Engineer: The target is an Ig-like domain-containing protein from bacteria, possibly one domain of a longer chain, and the starting binder is a nanobody.
Target sequence: MDPDGNPYKVYVNVCAEFNADGSLVPLSFVWEDGTRYTIDRVTDVRLAASLKAGGIGMRYTCRVRGRLTYLFLDDNRWFMERKGV
Starting binder sequence: QVQLVESGGGSVQAGGSLRLSCAASGYTLSDKAMGWFRQAPGKEREGVAALISLARFRYYADSVKGRFTVSLDNAKNTVYLQMNSLKPEDTALYYCAASSRGFSSLFDPGDADYWGQGTQVTVSA

This is the structural model for those sequences.
Amino acid sequence: MDPDGNPYKVYVNVCAEFNADGSLVPLSFVWEDGTRYTIDRVTDVRLAASLKAGGIGMRYTCRVRGRLTYLFLDDNRWFMERKGV
Amino acid sequence: QVQLVESGGGSVQAGGSLRLSCAASGYTLSDKAMGWFRQAPGKEREGVAALISLARFRYYADSVKGRFTVSLDNAKNTVYLQMNSLKPEDTALYYCAASSRGFSSLFDPGDADYWGQGTQVTVSA
Repeated sequence: MDPDGNPYKVYVNVCAEFNADGSLVPLSFVWEDGTRYTIDRVTDVRLAASLKAGGIGMRYTCRVRGRLTYLFLDDNRWFMERKGV
Repeated sequence: QVQLVESGGGSVQAGGSLRLSCAASGYTLSDKAMGWFRQAPGKEREGVAALISLARFRYYADSVKGRFTVSLDNAKNTVYLQMNSLKPEDTALYYCAASSRGFSSLFDPGDADYWGQGTQVTVSA
């Protein structure tokens, strides 16, 4: 169950590297079906609104299996947008 | 009233090091994105490095990765670019830029809200 009650908001587990210089790099996430997706490259990082999930968070634009997708971080929780219902 | 002032440029032999500074006034950097750009004569301005403070995320252009490091000193409200193993192709006018939102890895200059005036770096063979 989504704790916010939003059917388009999918919280995901993220594996991230916390580097000695203080930087944080997301490396992979686990989708709701249990599949792990490797993040090949982060191509944009900015404060942005999630149009489907609502609210403002740090939006990471990620290259995953040849496509770009959004990964959001807000309040120490990672989430993504579900494409369709 | 917002000012970004670059310093630390100069001339250096290939293989040498320089540290550029970008001091901000009228603008607090700890919750912003900062970028370093450069422009060589006859070339387009290109991105070098960026730091998105709130995300604790750093970008580097492929040509400088492993040689340049961007960092922020919150107490001095100053962003640095440490440039090691300098090459003649690093010769350029270096600008710092600030964004209230962030930067792409393609370093779109349109993401910047403010720009510094630039500091010259010259690397001789």
How does this binder sit on the target?

Analyst: It lies mainly against target strands, using CDR2 and CDR3. Numbering runs sequentially along each chain, so it isn't a standard antibody scheme. Every structure and every outcome here is computed, not measured; whether any of these designs binds in the laboratory is unknown.

In CDR2, the binder's I52 rests on the target's V45 and M58, A55 on M58 and Y60, and F57 on V25, V42 and V45. R56 lies over S23 and L24, R58 forms a salt bridge with D21, and Y59 covers T43 and D44 while its side chain hydrogen-bonds to the backbone of D44 and V45. In CDR3, the backbones of R101, F103 and S105 hydrogen-bond with the target's L47, V45 and T43. S104 touches D44, and D111 forms a salt bridge with R46. Two binder residues sit near like charge: K65 by R41, and R101 by R46.

Engineer: The first candidate puts a charged side chain in CDR3: S105→E. With this change, is binding to the target predicted to be tightened or loosened?

Analyst: Tightened, by the look of the prediction, and the change is carried into the template. S105 touches T43 and hydrogen-bonds to it through both backbone and side chain. E105 keeps the backbone bond and the contact, gives up the side-chain bond, and gains a salt bridge with the target's R41. Opposite charges meeting is the likely reason. Nearby, the binder's Y59 also picks up a hydrogen bond to the backbone of V42.

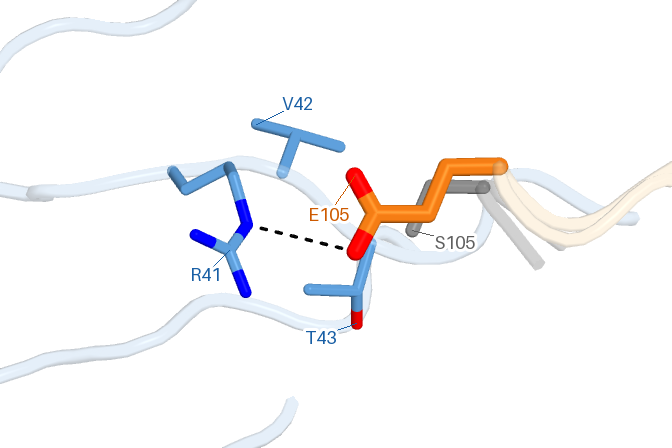
Close-up of S105→E, with the old side chain in gray, the new one in orange, and the target's R41, V42 and T43 in blue. The close-ups each come from a single predicted structure, whose polar contacts are dashed; the text follows the consensus of the predictions, so the two can differ.

Engineer: Next is I52→L, in CDR2. Describe the change in predicted affinity.

Analyst: Predicted affinity falls by a large margin, so I52 stays in the template. I52 rests on the target's V45 and M58. With L52 the model can't settle on a reliable placement, so there are no new contacts to interpret. Leucine is just as greasy and about as large, which suggests that side-chain shape matters here, though that is only an inference.

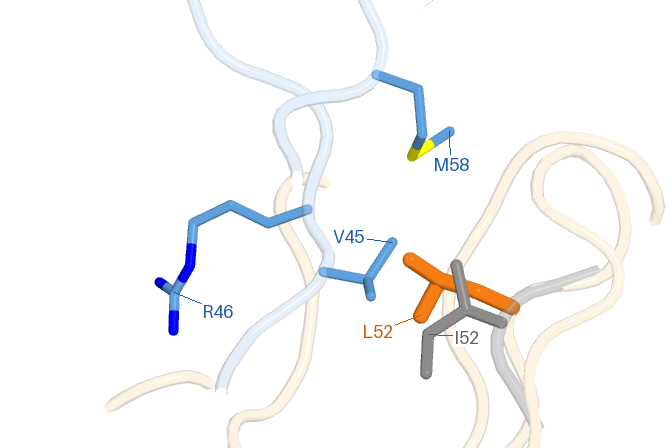
Close-up of I52→L beside the target's V45, R46 and M58.

Engineer: Now S104→W, in CDR3. Identify the impact on the predicted binding strength of this binder.

Analyst: Predicted binding strength decreases greatly, and the template is unchanged. S104 is a small side chain resting against the target's D44. The W104 complex isn't modeled with enough confidence to read its contacts. A plausible reason is bulk: tryptophan is far larger than serine and may not fit in the same space.

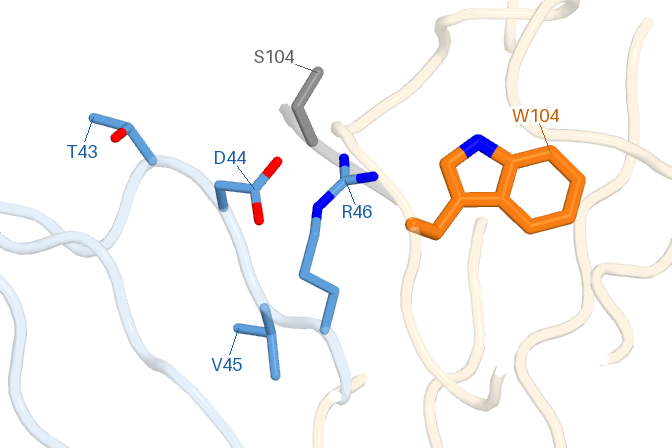
Close-up of S104→W, with the variant laid onto the earlier design's pose, near the target's T43, D44, V45 and R46.

Engineer: At the same position, the next candidate is S104→I. With this change, is binding predicted to be tightened or loosened?

Analyst: Loosened, and badly, according to the prediction; S104 is kept. Again the contact with D44 gives way to a model too uncertain to interpret. I104 is both larger than serine and apolar, and either property could be a poor match beside the charged D44. The prediction doesn't separate the two.

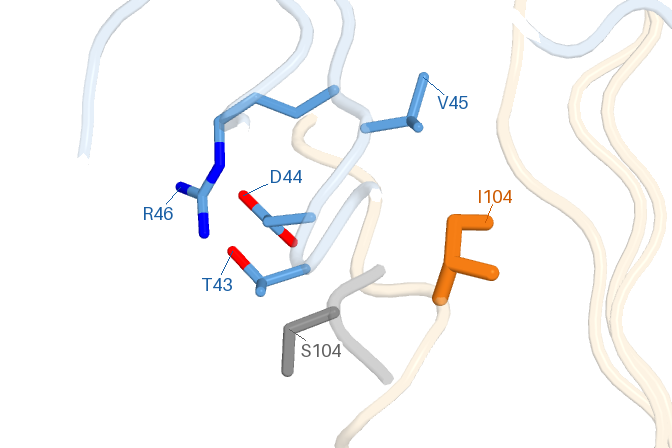
Close-up of S104→I with the target's T43, D44, V45 and R46.

Engineer: D111→Y, also in CDR3: describe the change in predicted affinity.

Analyst: Predicted affinity falls sharply, and the template keeps D111. That aspartate forms a salt bridge with the target's R46. Tyrosine has no negative charge with which to replace it, which probably contributes to the loss. The pose with Y111 is unreliable, so what the ring does instead remains unknown.

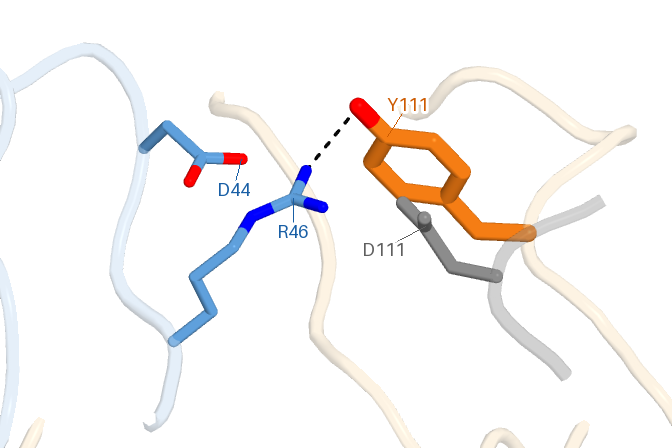
Close-up of D111→Y with the target's D44 and R46.

Engineer: The next candidate carries G102→L, in CDR3. Identify its impact on predicted binding strength.

Analyst: Predicted binding strength drops heavily, so G102 remains. The glycine only grazes the target's V45 and R46, so little direct contact is at stake. The model finds no dependable arrangement for L102. Glycine has no side chain, and adding a bulky one between neighbors that already hold backbone bonds to the target may disturb the loop.

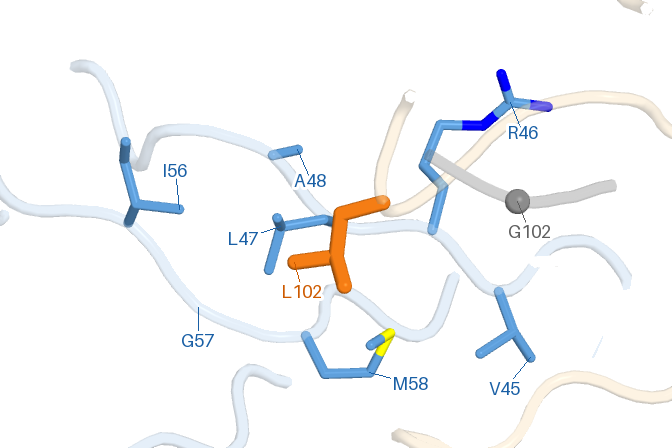
Close-up of G102→L, with the variant laid onto the earlier design's pose, near the target's V45, R46, L47, A48, I56, G57 and M58.

Engineer: Back to position 111, now with D111→T. Is binding predicted to be tightened or loosened?

Analyst: Loosened, the prediction says, plainly rather than drastically. D111 stays in the template. Its salt bridge with R46 disappears, and T111 only skims that arginine. The binder's R101 also no longer sits close to R46, which removes a like-charge encounter but doesn't rescue the candidate. Losing the negative charge is the likely cost, in line with the tyrosine result.

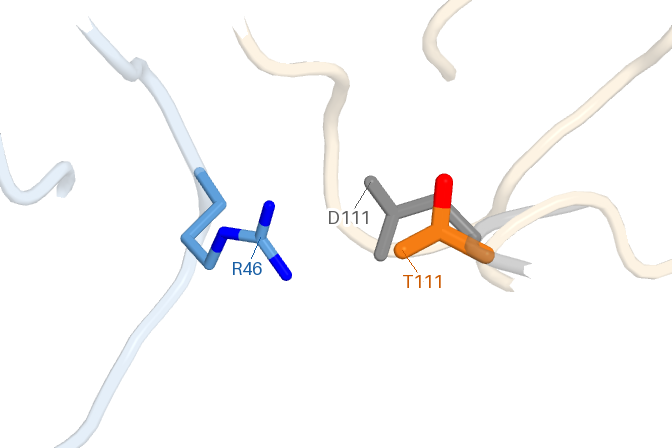
Close-up of D111→T with the target's R46.

Engineer: R58→K, in CDR2, swaps one positive side chain for another. Describe the change in predicted affinity.

Analyst: Predicted affinity rises, and K58 joins E105 in the template. In the current template's model, R58 has drifted from its original salt bridge and makes only light contact with the target's D21, G22 and S23. K58 forms a salt bridge with D21. Since both residues are positive, the gain may come from lysine's slimmer end group settling better here. Elsewhere, the binder's E105 now also rests against R41.

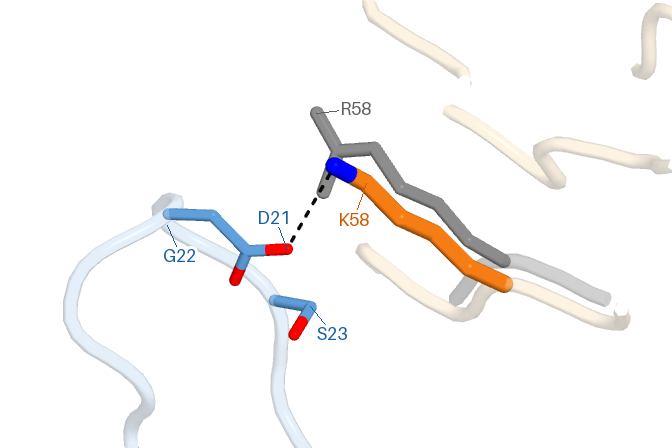
Close-up of R58→K with the target's D21, G22 and S23.

Engineer: Position 52 comes up again, with I52→N. Identify the impact on predicted binding strength.

Analyst: Predicted binding strength decreases, and I52 is retained. N52 still touches the target's M58 and gains a side-chain hydrogen bond to the backbone of V45, but it gives up isoleucine's greasy contact with V45. Two neighbors lose their hold on V45 as well: Y59 its contact and F103 its backbone hydrogen bond. A polar side chain is probably a poor trade on this apolar patch, even with a new hydrogen bond.

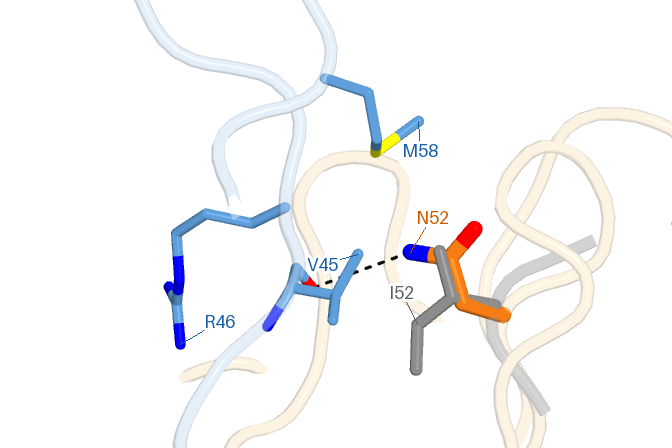
Close-up of I52→N with the target's V45, R46 and M58.

Engineer: A smaller step at position 104: S104→T. With this change, is binding predicted to be tightened or loosened?

Analyst: Loosened, as predicted, though not as severely as with tryptophan or isoleucine. The template keeps S104. Both serine and threonine rest against the target's D44, so the listed contacts don't explain the loss. Threonine's extra methyl group may crowd the site, but that is a guess.

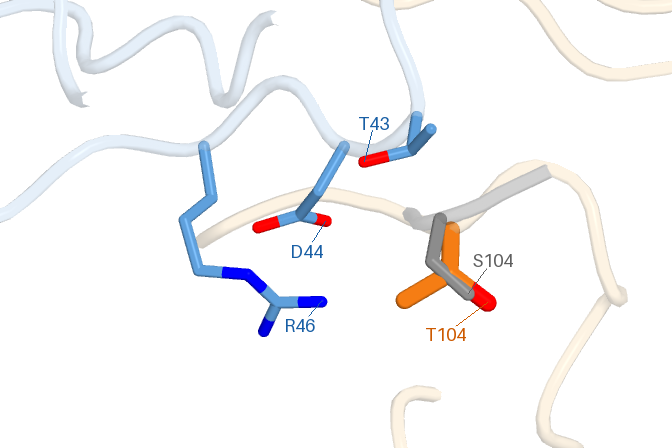
Close-up of S104→T with the target's T43, D44 and R46.

Engineer: In CDR2, the next candidate has A55→F. Describe the change in predicted affinity.

Analyst: Predicted affinity falls steeply, and A55 stays. The alanine sits against the target's M58. An aromatic ring might seem welcome beside a greasy methionine, yet the model gives no trustworthy position for F55. Too much bulk in a close-fitting spot is a reasonable inference.

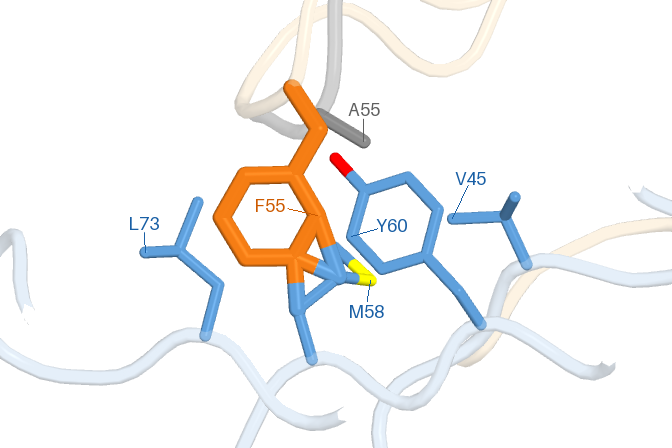
Close-up of A55→F with the target's V45, M58, Y60 and L73.

Engineer: And A55→I, which is greasy but not aromatic? Identify the impact on predicted binding strength.

Analyst: Predicted binding strength again decreases by a wide margin, leaving the template as it was. Alanine's contact with M58 can't be compared with a new one, because the I55 model is also too uncertain. Isoleucine is smaller than phenylalanine but still much larger than alanine, so limited room remains a fitting explanation.

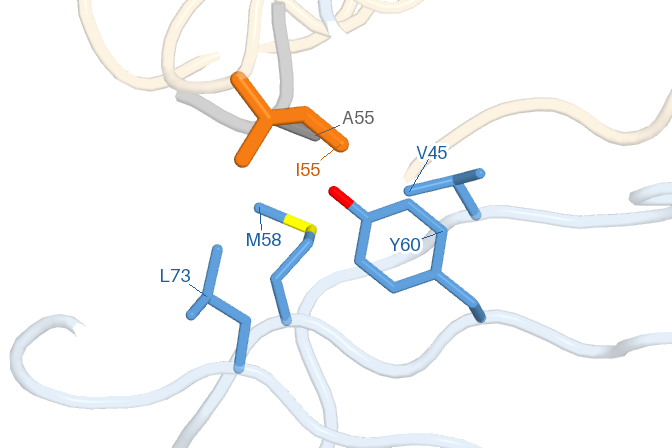
Close-up of A55→I with the target's V45, M58, Y60 and L73.

Engineer: Y59→F, in CDR2, removes just a hydroxyl group. Is binding predicted to be tightened or loosened?

Analyst: Tightened, and by a large step in the prediction, so F59 enters the template. Y59 touches the target's V42 and V45, and its side chain hydrogen-bonds to the backbone of V42, T43 and D44. F59 gives up those bonds but lies against all four residues, V42 through V45. The likely reason is that a fully apolar ring suits this surface better than one carrying a polar group. The backbone of the binder's A55 also regains a hydrogen bond to Y60.

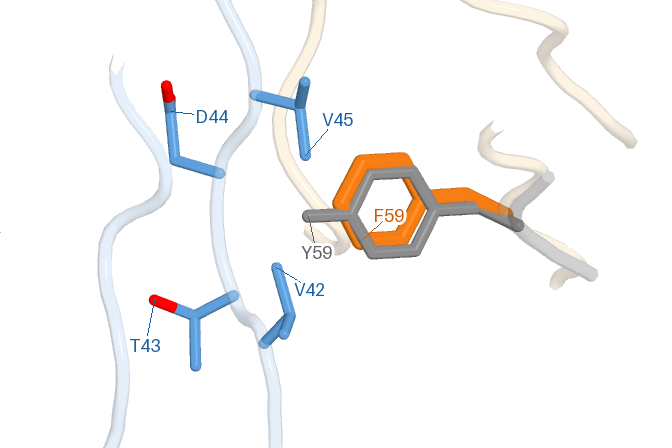
Close-up of Y59→F with the target's V42, T43, D44 and V45.

Engineer: Still in CDR2, consider R56→I. Describe the change in predicted affinity.

Analyst: Predicted affinity falls, and R56 is kept. The arginine lies over the target's S23 and L24 and shares a backbone hydrogen bond with L24. I56 keeps that bond but loses the side-chain contact, and A55's backbone bond to Y60 goes too. Arginine's longer reach probably helps it cover this stretch.

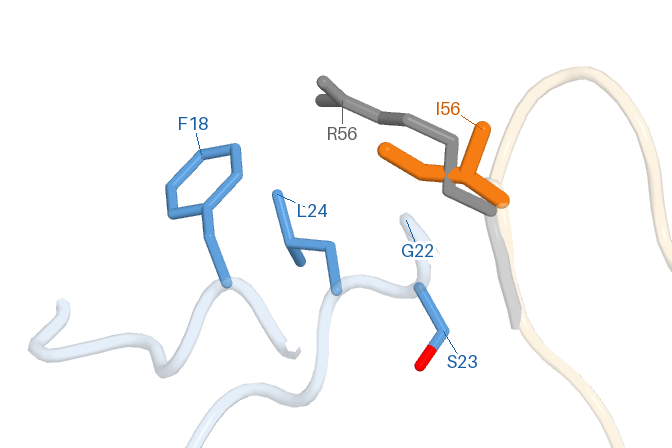
Close-up of R56→I with the target's F18, G22, S23 and L24.

Engineer: Position 59 returns with F59→S. Identify the impact on predicted binding strength.

Analyst: Predicted binding strength decreases greatly, so F59 stays. The ring covers V42, T43, D44 and V45, while S59 has no lasting contact with the target. Nearby, A55 loses its contact with Y60, and F103 its backbone hydrogen bond with V45. Serine is small and polar, and likely can't replace the surface the ring covers.

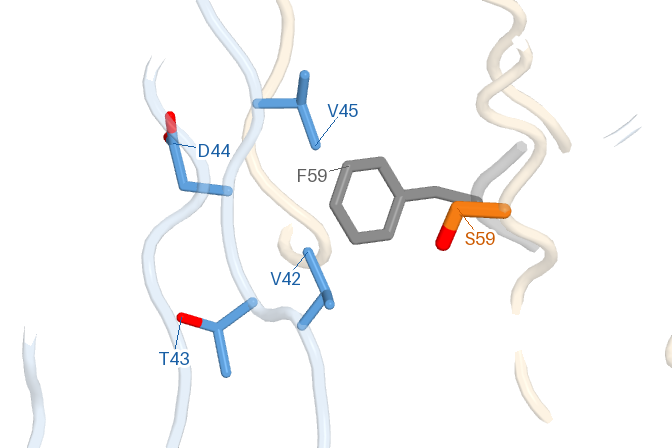
Close-up of F59→S with the target's V42, T43, D44 and V45.

Engineer: Position 104 again, with S104→R. Is binding predicted to be tightened or loosened?

Analyst: Loosened, strongly so in the prediction, and S104 remains. R104 still rests against the target's D44, but it also brings a positive charge close to R46. Repulsion between the two arginines, along with the added size, could account for the loss.

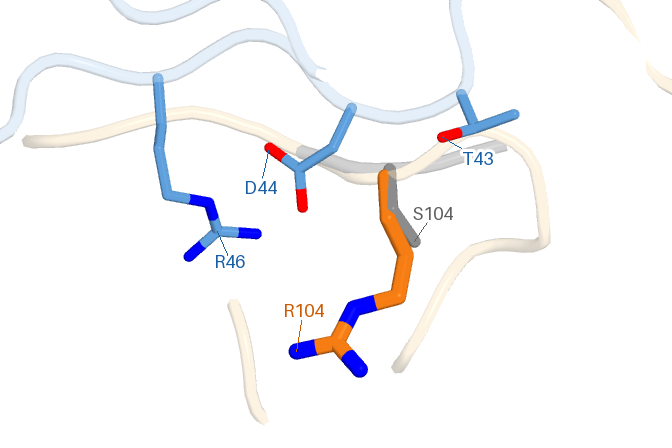
Close-up of S104→R with the target's T43, D44 and R46.

Engineer: So which design is best overall, and what does it look like?

Analyst: The best is the template carrying S105→E, R58→K and Y59→F. It is predicted to bind far better than the starting design, and its modeled interface is confident.
Best design sequence: QVQLVESGGGSVQAGGSLRLSCAASGYTLSDKAMGWFRQAPGKEREGVAALISLARFKFYADSVKGRFTVSLDNAKNTVYLQMNSLKPEDTALYYCAASSRGFSELFDPGDADYWGQGTQVTVSA

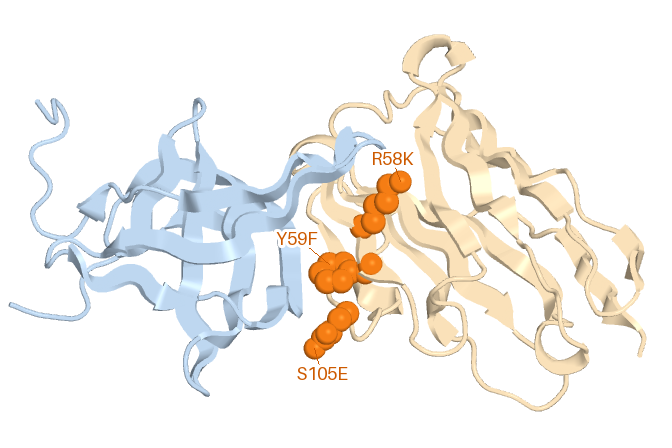
The whole final complex, with the target in pale blue, the binder in pale orange, and the side chains that differ from the start as orange spheres.

Engineer: What does this target want from a binder?

Analyst: The predictions favor a greasy center with matched charges around it. At position 59, a flat apolar ring over V42 to V45 does best: phenylalanine beats tyrosine, and serine fails. Position 52 favors isoleucine against V45 and M58; neither leucine nor asparagine substitutes for it. F57 covers V25, V42 and V45, but no change tests it.

Around that center, charge should answer charge. Position 105 favors glutamate facing R41, position 111 favors aspartate facing R46, and position 58 favors lysine facing D21. At position 56, arginine does better than isoleucine over S23 and L24.

Some places favor staying small. Alanine at 55 and glycine at 102 should not be swapped for the bulky residues tried, and serine at 104 outperforms threonine, isoleucine, tryptophan and arginine, though the contacts don't fully say why. The backbone bonds from CDR3 to T43, V45 and L47 also look worth preserving. What to avoid, then, is bulk at the tight positions, polar side chains on the greasy patch, and added positive charge near R46.